Substitutions in a nanobody directed at phosphocarrier protein NPr

The helical surface of phosphocarrier protein NPr from Brenneria roseae mixes nonpolar side chains with acidic and basic ones. A binder had to cover part of it without stripping water from charged groups that would then lack a partner. All structures and effects on binding described here were a prediction model's estimates, presumably reasonable but not measured.

Target sequence: MLKEKITVRNKNGLHARPATILAKLSRRYQSKIELVYKDKIIKVKGIVGILSAGISGGSTLEVVCDGDDEQDAMCEIKALFASGFGEE

Starting nanobody (VHH): QVQLVESGGGLVQAGGSLRLSCAASGYTSSIYAMGWFRQAPGKEREGVAAMFRISGLALYADSVKGRFTISRDKGKNTVYLQMDSLKPEDTATYYCAANVFTANNEVIRHWGQGTQVTVSS

In silico complex, binder last:
């Protein structure tokens, strides 16, 4: 199990476009992938949880990856957040 | 540390095709994504397509979906942009970009010198 703190760089937060991209990336991995935001656990392989959480820009959250491919999953999720989902 | 060499630009009639390539060399092990940006005269540079190194996930600008395809070679240090059904609006300088992930979770982006694509009507 890997846990890492990440800052959401997107000024508009994890709205429909970044939520869709995150879900698509996450579905390529076997690991369980979750976000922890304001003490809520959000499953990211579907977009409904991400959108419902109301994750704002500039927020800090925790990414949790647990499974055989957890290191690859964490690496690409961190890169996706660091790039601002192409919205920089 | 990272060098990007672009090729494949040129002049083509509307409806035609071009294939751009970009080879990365140097300290390539830290590259997590490669892709293409473009800039037309008087406009801001915009993202066109990108591919993530580990998963191969491809992302596209809405204006090019269904017409452009990003791909890579087996070594994952060369990316290609197949551009089909080209329109005069696609006329721009196309830049290869490589995103490097730092130890501090920051993105450093390296740029190629650009290659001109001109689509005549």
């Amino acid at each position: 199990m890997l846990k890492e703190k990440i800052t959401v760089r997107n000024k508009n937060g994890l709205h429909a476009r970044p939520a869709t991209i995150l879900a698509k990336l996450s579905r390529r991995y076997q690991s369980k992938i979750e976000l922890v935001y304001k003490d809520k656990i959000i499953k990211v392989k579907g977009i409904v949880g991400i959108l419902s959480a109301g994750i704002s820009g500039g927020s800090t959250l925790e990414v949790v990856c647990d499974g055989d491919d957890e290191q690859d999953a964490m690496c690409e999720i961190k890169a996706l957040f660091a790039s601002g989902f192409g919205e920089e | 540390q990272v060098q990007l060499v672009e090729s494949g630009g040129g002049l083509v009639q509307a409806g035609g095709s071009l294939r751009l390539s970009c080879a990365a060399s140097g300290y390539t092990s830290s590259i997590y994504a490669m892709g293409w940006f473009r800039q037309a005269p008087g406009k801001e540079r915009e993202g066109v397509a990108a591919m993530f190194r580990i998963s191969g996930l491809a992302l596209y600008a809405d204006s090019v979906k269904g017409r452009f395809t990003i791909s890579r070679d087996k070594g994952k240090n060369t990316v290609y942009l197949q551009m089909d059904s080209l329109k005069p609006e696609d006329t721009a300088t196309y830049y290869c970009a490589a995103n490097v992930f730092t130890a501090n979770n920051e993105v450093i982006r390296h740029w190629g010198q650009g290659t001109q694509v001109t689509v005549s009507s």

Residues were numbered sequentially along each chain, not by an antibody scheme. Every substitution was made in the binder, starting from the best design so far, the incumbent.

(1) L57F changed CDR2 of the starting nanobody, whose placement was too uncertain to assign contacts to L57. Predicted affinity rose, and the substitution was kept. F57 lay against target I21, K24, L25 and R28, where its broad ring probably suited both the aliphatic residues and the hydrocarbon stems of the basic ones.

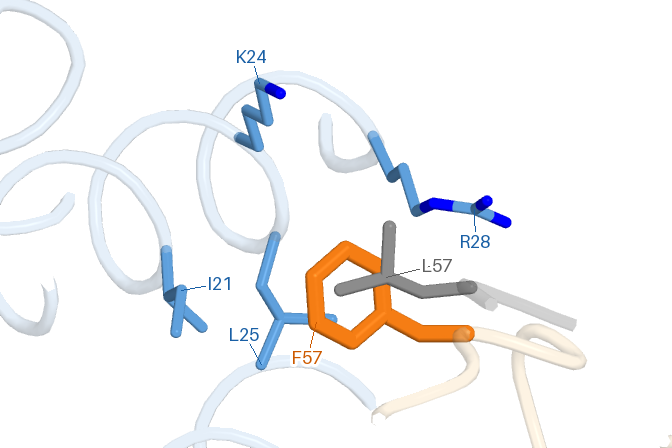
L57F beside target I21, K24, L25 and R28, with the old side chain gray, the new one orange and target residues blue. Throughout, dashed lines are the polar contacts of just the one model drawn; the text goes by what most predictions agree on, which may be fewer bonds.

(2) A33L in CDR1 and N104S in CDR3 replaced residues with no consistent target contact. The pair came out ahead in the prediction and was retained. L33 grazed target A79 and S83, while S104 remained unengaged. Binder Y32 moved from target A79 to C75, and binder R109 formed a salt bridge with target E88, although other packing was lost. Leucine's longer reach may have helped, but neither substitution was isolated.

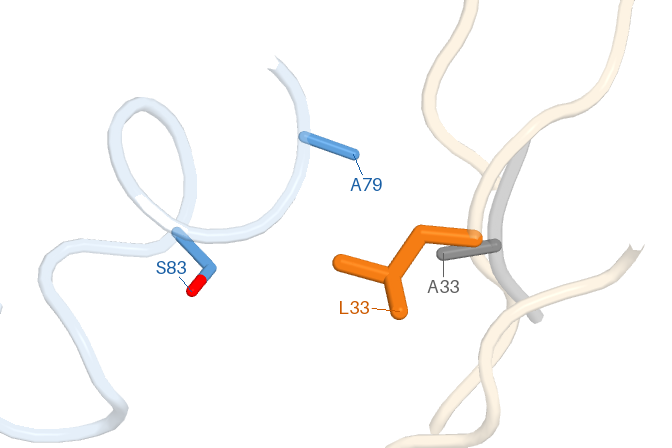
A33L with target A79 and S83.

(3) S55K replaced a CDR2 serine that rested on target R28, hydrogen-bonded to target E76 and made backbone hydrogen bonds to both. Predicted affinity fell, and the incumbent stood. The model no longer placed the binder reliably. Although lysine could in principle pair with glutamate, it was probably too long here and brought positive charge near target R28.

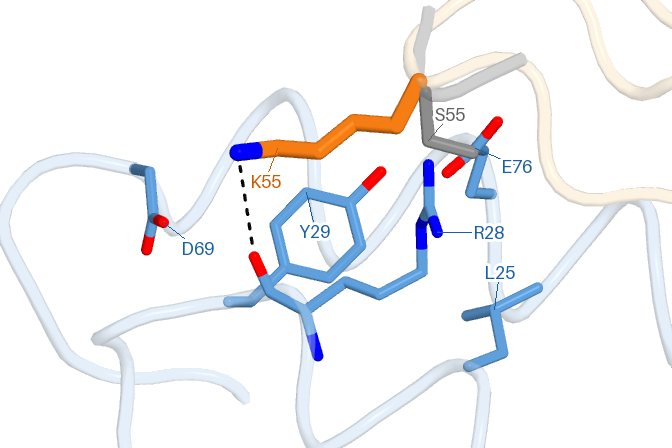
S55K with target L25, R28, Y29, D69 and E76.

(4) R53S and I54R in CDR2 were combined with F101V and N105F in CDR3. R53 had brushed target E76, I54 had lain on target D72 and E76, F101 had covered target K78 and A79, and N105 had hydrogen-bonded to that K78. Predicted affinity was far higher, and all four were carried forward. S53 gained a backbone hydrogen bond to target E76, R54 added a salt bridge with target D72, and V101 met target C75. F105 settled among target L2, E4, Q71, M74, C75 and K78, with a backbone hydrogen bond to the last. Ring burial and charge pairing were both plausible contributors, but their shares could not be separated.

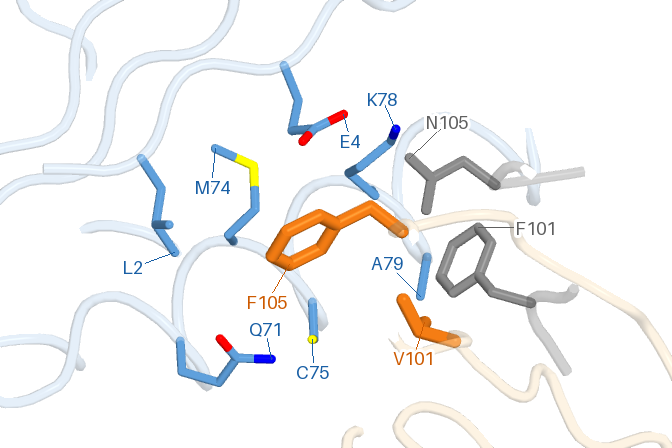
N105F and F101V with target L2, E4, Q71, M74, C75, K78 and A79.

(5) R54Y and S55Q removed the arginine paired with target D72 and the serine bonded to target E76. The design came out far behind in the prediction and was dropped. The binder shifted, putting Y54 on target R28 and Q55 on target I21, while binder L33 and F52 lost packing. The original polar pairings had probably helped hold CDR2 in register.

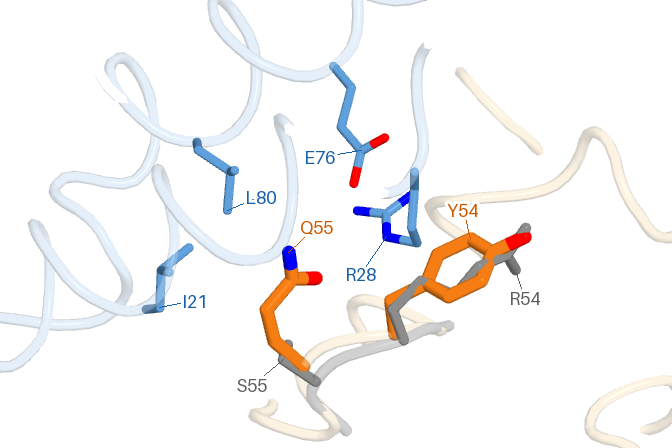
S55Q and R54Y with target I21, R28, E76 and L80, the old binder superimposed on the new pose.

(6) N99V changed a CDR3 asparagine that only skimmed target A79 and S83. It was predicted to improve binding and joined the incumbent. V99 sat against target A79, whose methyl group presumably favored a nonpolar neighbor over an amide. In the binder framework, E44 gained a salt bridge with target K11, and G47 a backbone hydrogen bond with target G86, though binder R109 now approached the like-charged target R9.

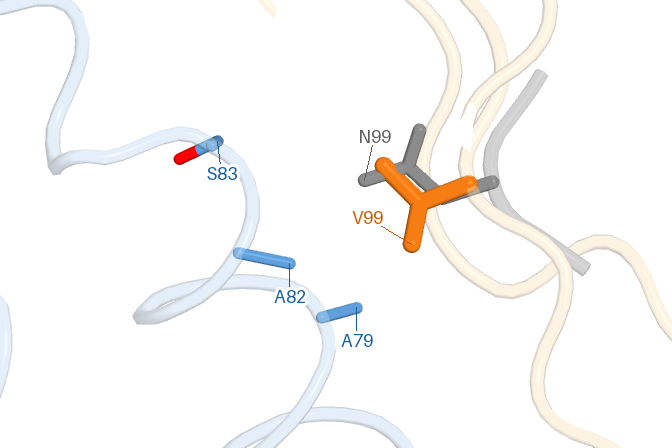
N99V with target A79, A82 and S83.

(7) V99G, V101I, F105G and R109K altered CDR3, where V99 touched target A79, V101 touched target C75, F105 covered the patch around target M74, and R109 lay near target R9. Predicted affinity fell steeply, and none was kept. No dependable pose emerged. The glycines probably removed packing and loosened the loop, although no single substitution could be blamed.

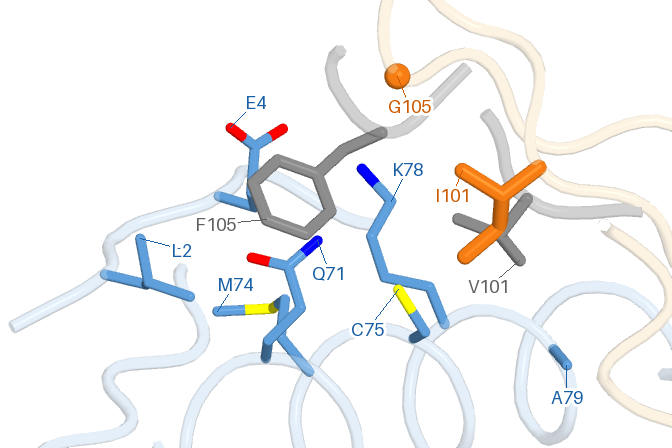
F105G and V101I near target L2, M74, C75, K78 and A79, the variant superimposed on the earlier design's pose.

(8) F105G alone removed the ring lying among target L2, E4, Q71, M74, C75 and K78. By the model, this design was less likely to bind, so F105 stayed. G105 preserved only the backbone hydrogen bond to target K78, suggesting that the ring's packing mattered. The loss was smaller than in design 7, implying that the other substitutions there had added to the cost.

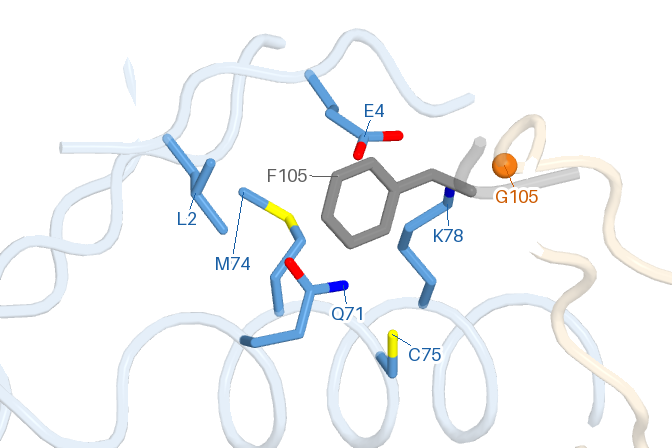
F105G with target L2, E4, Q71, M74, C75 and K78.

(9) A50L enlarged a CDR2 residue that had no stable contact with the target. Predicted affinity rose, and this design became the incumbent. L50 only just reached target S83 and G86, but binder F52, S55 and L59 gained packing against target A79, Y29 and I21, respectively. The benefit may therefore have been indirect, through better seating of CDR2.

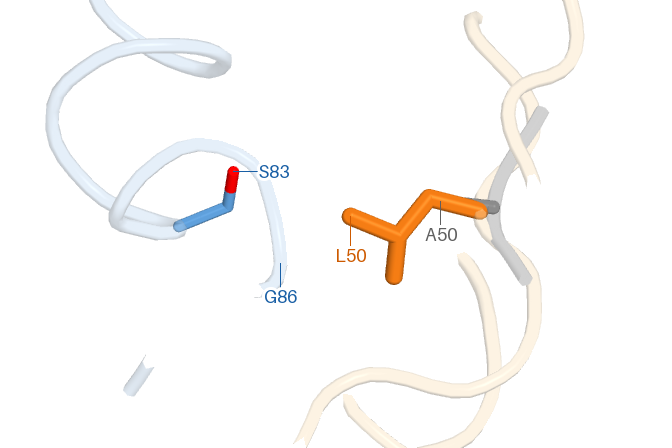
A50L with target S83 and G86.

(10) F52I and R109D replaced a CDR2 ring resting on target L25, E76, A79 and L80 and an arginine touching target A82 near R9. The pair was predicted to impair binding severely and was discarded. The binder's position became uncertain. Any relief of charge repulsion was apparently outweighed, perhaps by the loss of aromatic packing, though the aspartate could also have been harmful.

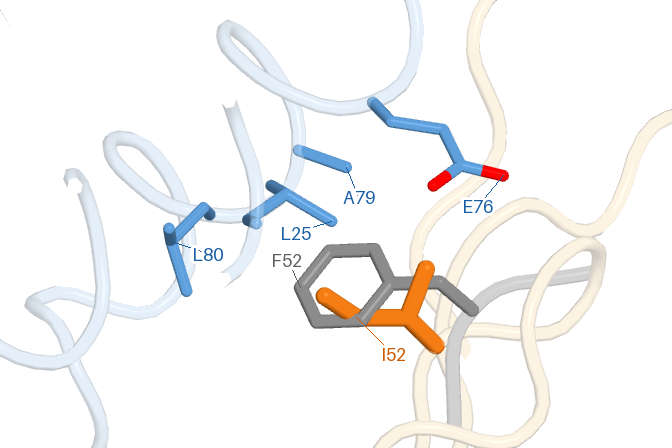
F52I with target L25, E76, A79 and L80.

(11) S53K and F105R changed the serine with a backbone hydrogen bond to target E76 and the ring on the target M74 patch. Predicted affinity was much lower, leaving the incumbent in place. K53 made only glancing contact with target E76. R105 formed a salt bridge with target E4 but no longer packed against Q71, M74 or K78. The new ion pair seemingly could not repay the combined losses.

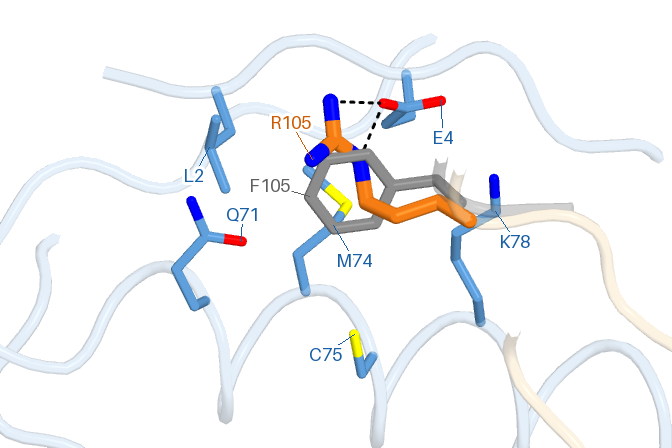
F105R with target L2, E4, Q71, M74, C75 and K78.

(12) R54G, S55V, F57M and F105K replaced residues that engaged target D72, E76, R28 and the M74 patch, respectively. The design finished far behind in the prediction and was not kept. G54 lacked the salt bridge, V55 lost the hydrogen bonds to target E76, M57 no longer reached target R28, and K105 retained only its backbone bond. Polar and aromatic losses probably accumulated.

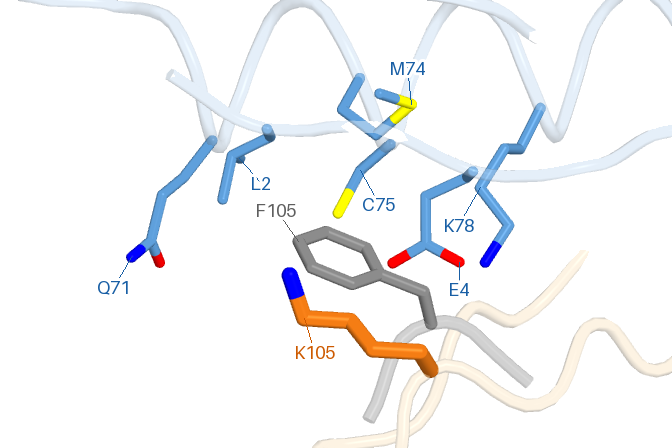
F105K with target L2, E4, Q71, M74, C75 and K78.

(13) L33P changed the CDR1 leucine lying against target A79. Predicted affinity fell sharply, and leucine was retained. P33 still touched target A79, and contacts elsewhere were both gained and lost, so contacts alone did not explain the result. Proline may have distorted the backbone, since it restricts rotation and lacks an amide hydrogen.

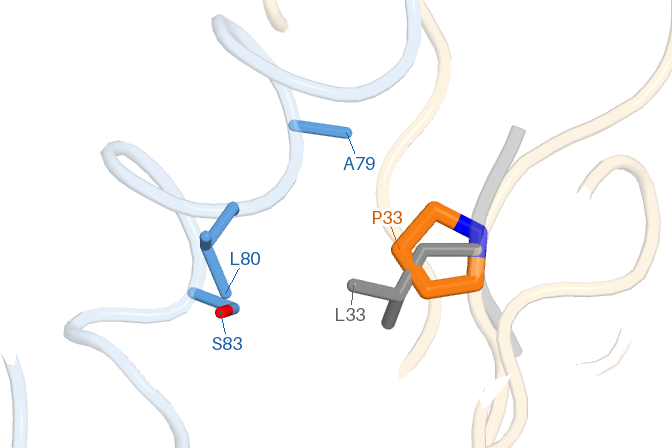
L33P with target A79, L80 and S83.

(14) L33V and S55Y altered that same leucine on target A79 and the serine bonded to target R28 and E76. The model made this design far less likely to bind, and it was set aside. V33 still met target A79, while Y55 leaned on target R28 and Y29 without the serine's hydrogen bonds. This was consistent with position 55 favoring a small polar residue, although V33 may have contributed.

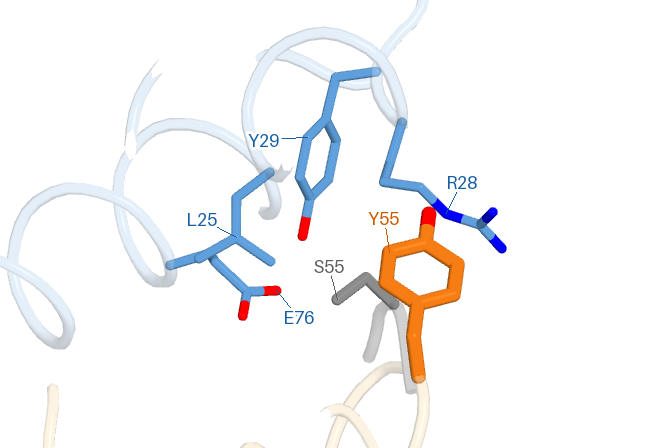
S55Y with target L25, R28, Y29 and E76.

(15) V99I added a carbon to the valine touching target A79. Predicted affinity was essentially unchanged, and the incumbent kept V99. I99 reached target A82 and S83 as well, suggesting room for a slightly larger side chain but little reward for filling it.

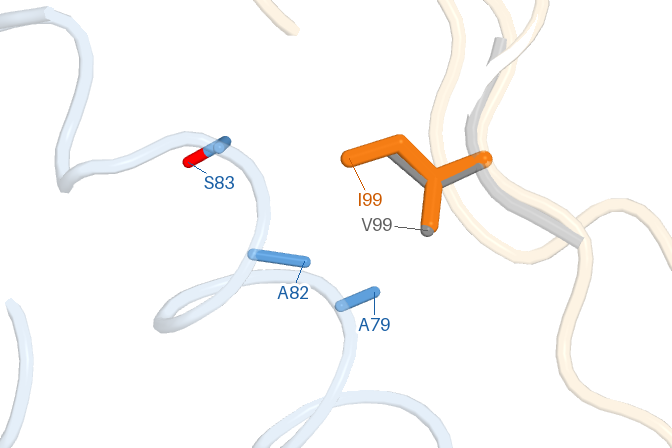
V99I with target A79, A82 and S83.

(16) L50A, A58T, F105G and R109K were made together. L50 had grazed target S83 and G86, A58 had no regular partner, F105 had covered the target M74 patch, and R109 had touched target A82. Predicted affinity was lower, and the incumbent remained. A50 and T58 were unengaged, G105 kept only its backbone bond, and K109 hydrogen-bonded to the backbone of target A82. The outcome resembled design 8, so losing the ring may have sufficed to explain it.

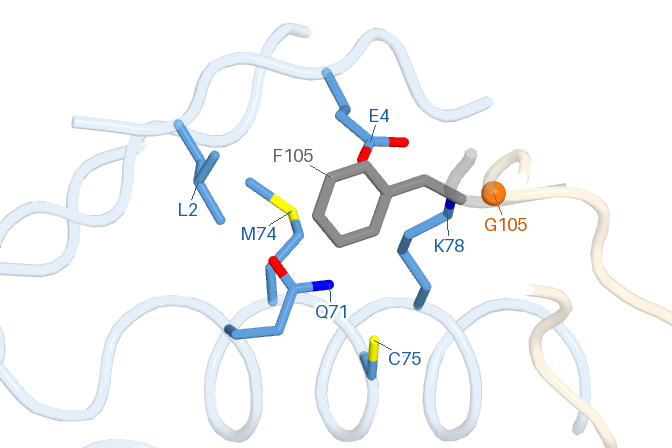
F105G with target L2, E4, Q71, M74, C75 and K78.

(17) V101R replaced the CDR3 valine on target C75. It was predicted to impair binding greatly and was rejected. R101 found no lasting partner, and binder Y32, S53 and R54 lost interactions with target E76. A long, charged side chain probably could not settle on this nonpolar spot and disturbed the neighboring loops.

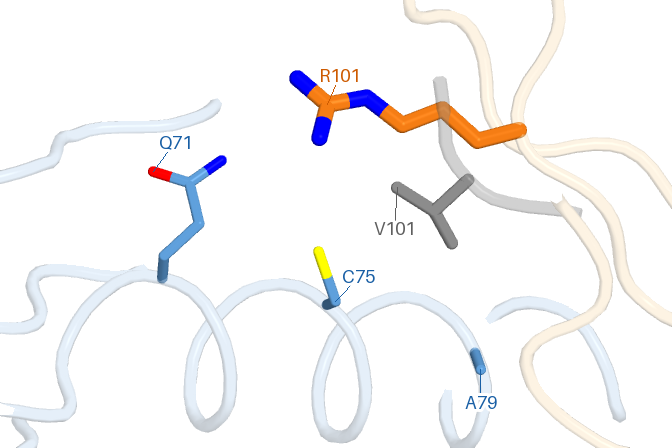
V101R with target Q71, C75 and A79.

(18) Y32L exchanged the CDR1 tyrosine that lay across target C75 and E76. This design came out far behind in the prediction, and Y32 stayed. L32 touched target C75 and A79, while binder S53 and R54 lost their backbone hydrogen bonds to target E76. The tyrosine may thus have supported CDR2 as well as making contacts of its own.

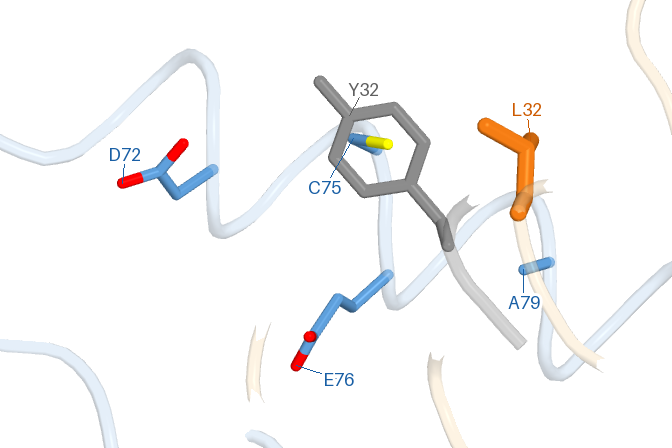
Y32L with target D72, C75, E76 and A79.

Design 9 was the best overall, carrying A33L, A50L, R53S, I54R, L57F, N99V, F101V, N104S and N105F. Its predicted affinity was far higher than that of the starting nanobody, and its interface was modelled with confidence.

Final sequence: QVQLVESGGGLVQAGGSLRLSCAASGYTSSIYLMGWFRQAPGKEREGVALMFSRSGFALYADSVKGRFTISRDKGKNTVYLQMDSLKPEDTATYYCAAVVVTASFEVIRHWGQGTQVTVSS

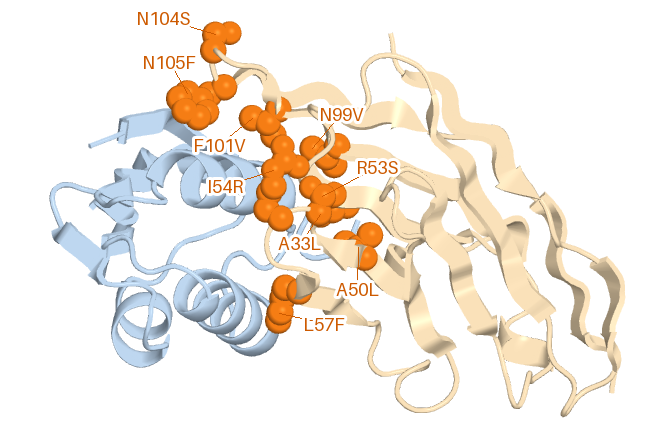
The whole final complex, with the target pale blue, the binder pale orange and side chains that differ from the start as orange spheres.

The predictions favored a binder that combined polar anchoring on target D72 and E76 with nonpolar packing around them. In the binder, S53, R54 and S55 supplied the anchor through backbone hydrogen bonds, a salt bridge and a small hydroxyl side chain. Aromatic rings were favored at binder position 32 over target C75 and E76, at 57 against target K24, L25 and R28, and at 105 on the patch around target M74. Binder F52 also packed broadly, though it was never changed alone. Aliphatic residues suited the rest, with leucine at binder positions 33 and 50, valine or isoleucine at 99, and valine at 101. Framework residues F37, E44, G47 and Y60 added contacts but were not varied.

The predictions disfavored proline at binder position 33, lysine at 55, arginine at 101, and loss of the ring at 32 or 105. Other larger residues at 55 and basic residues at 105 also fared poorly, though only in combination. Added contacts did not by themselves raise predicted affinity, and every design that gave up hydrogen bonds to target E76 fell behind.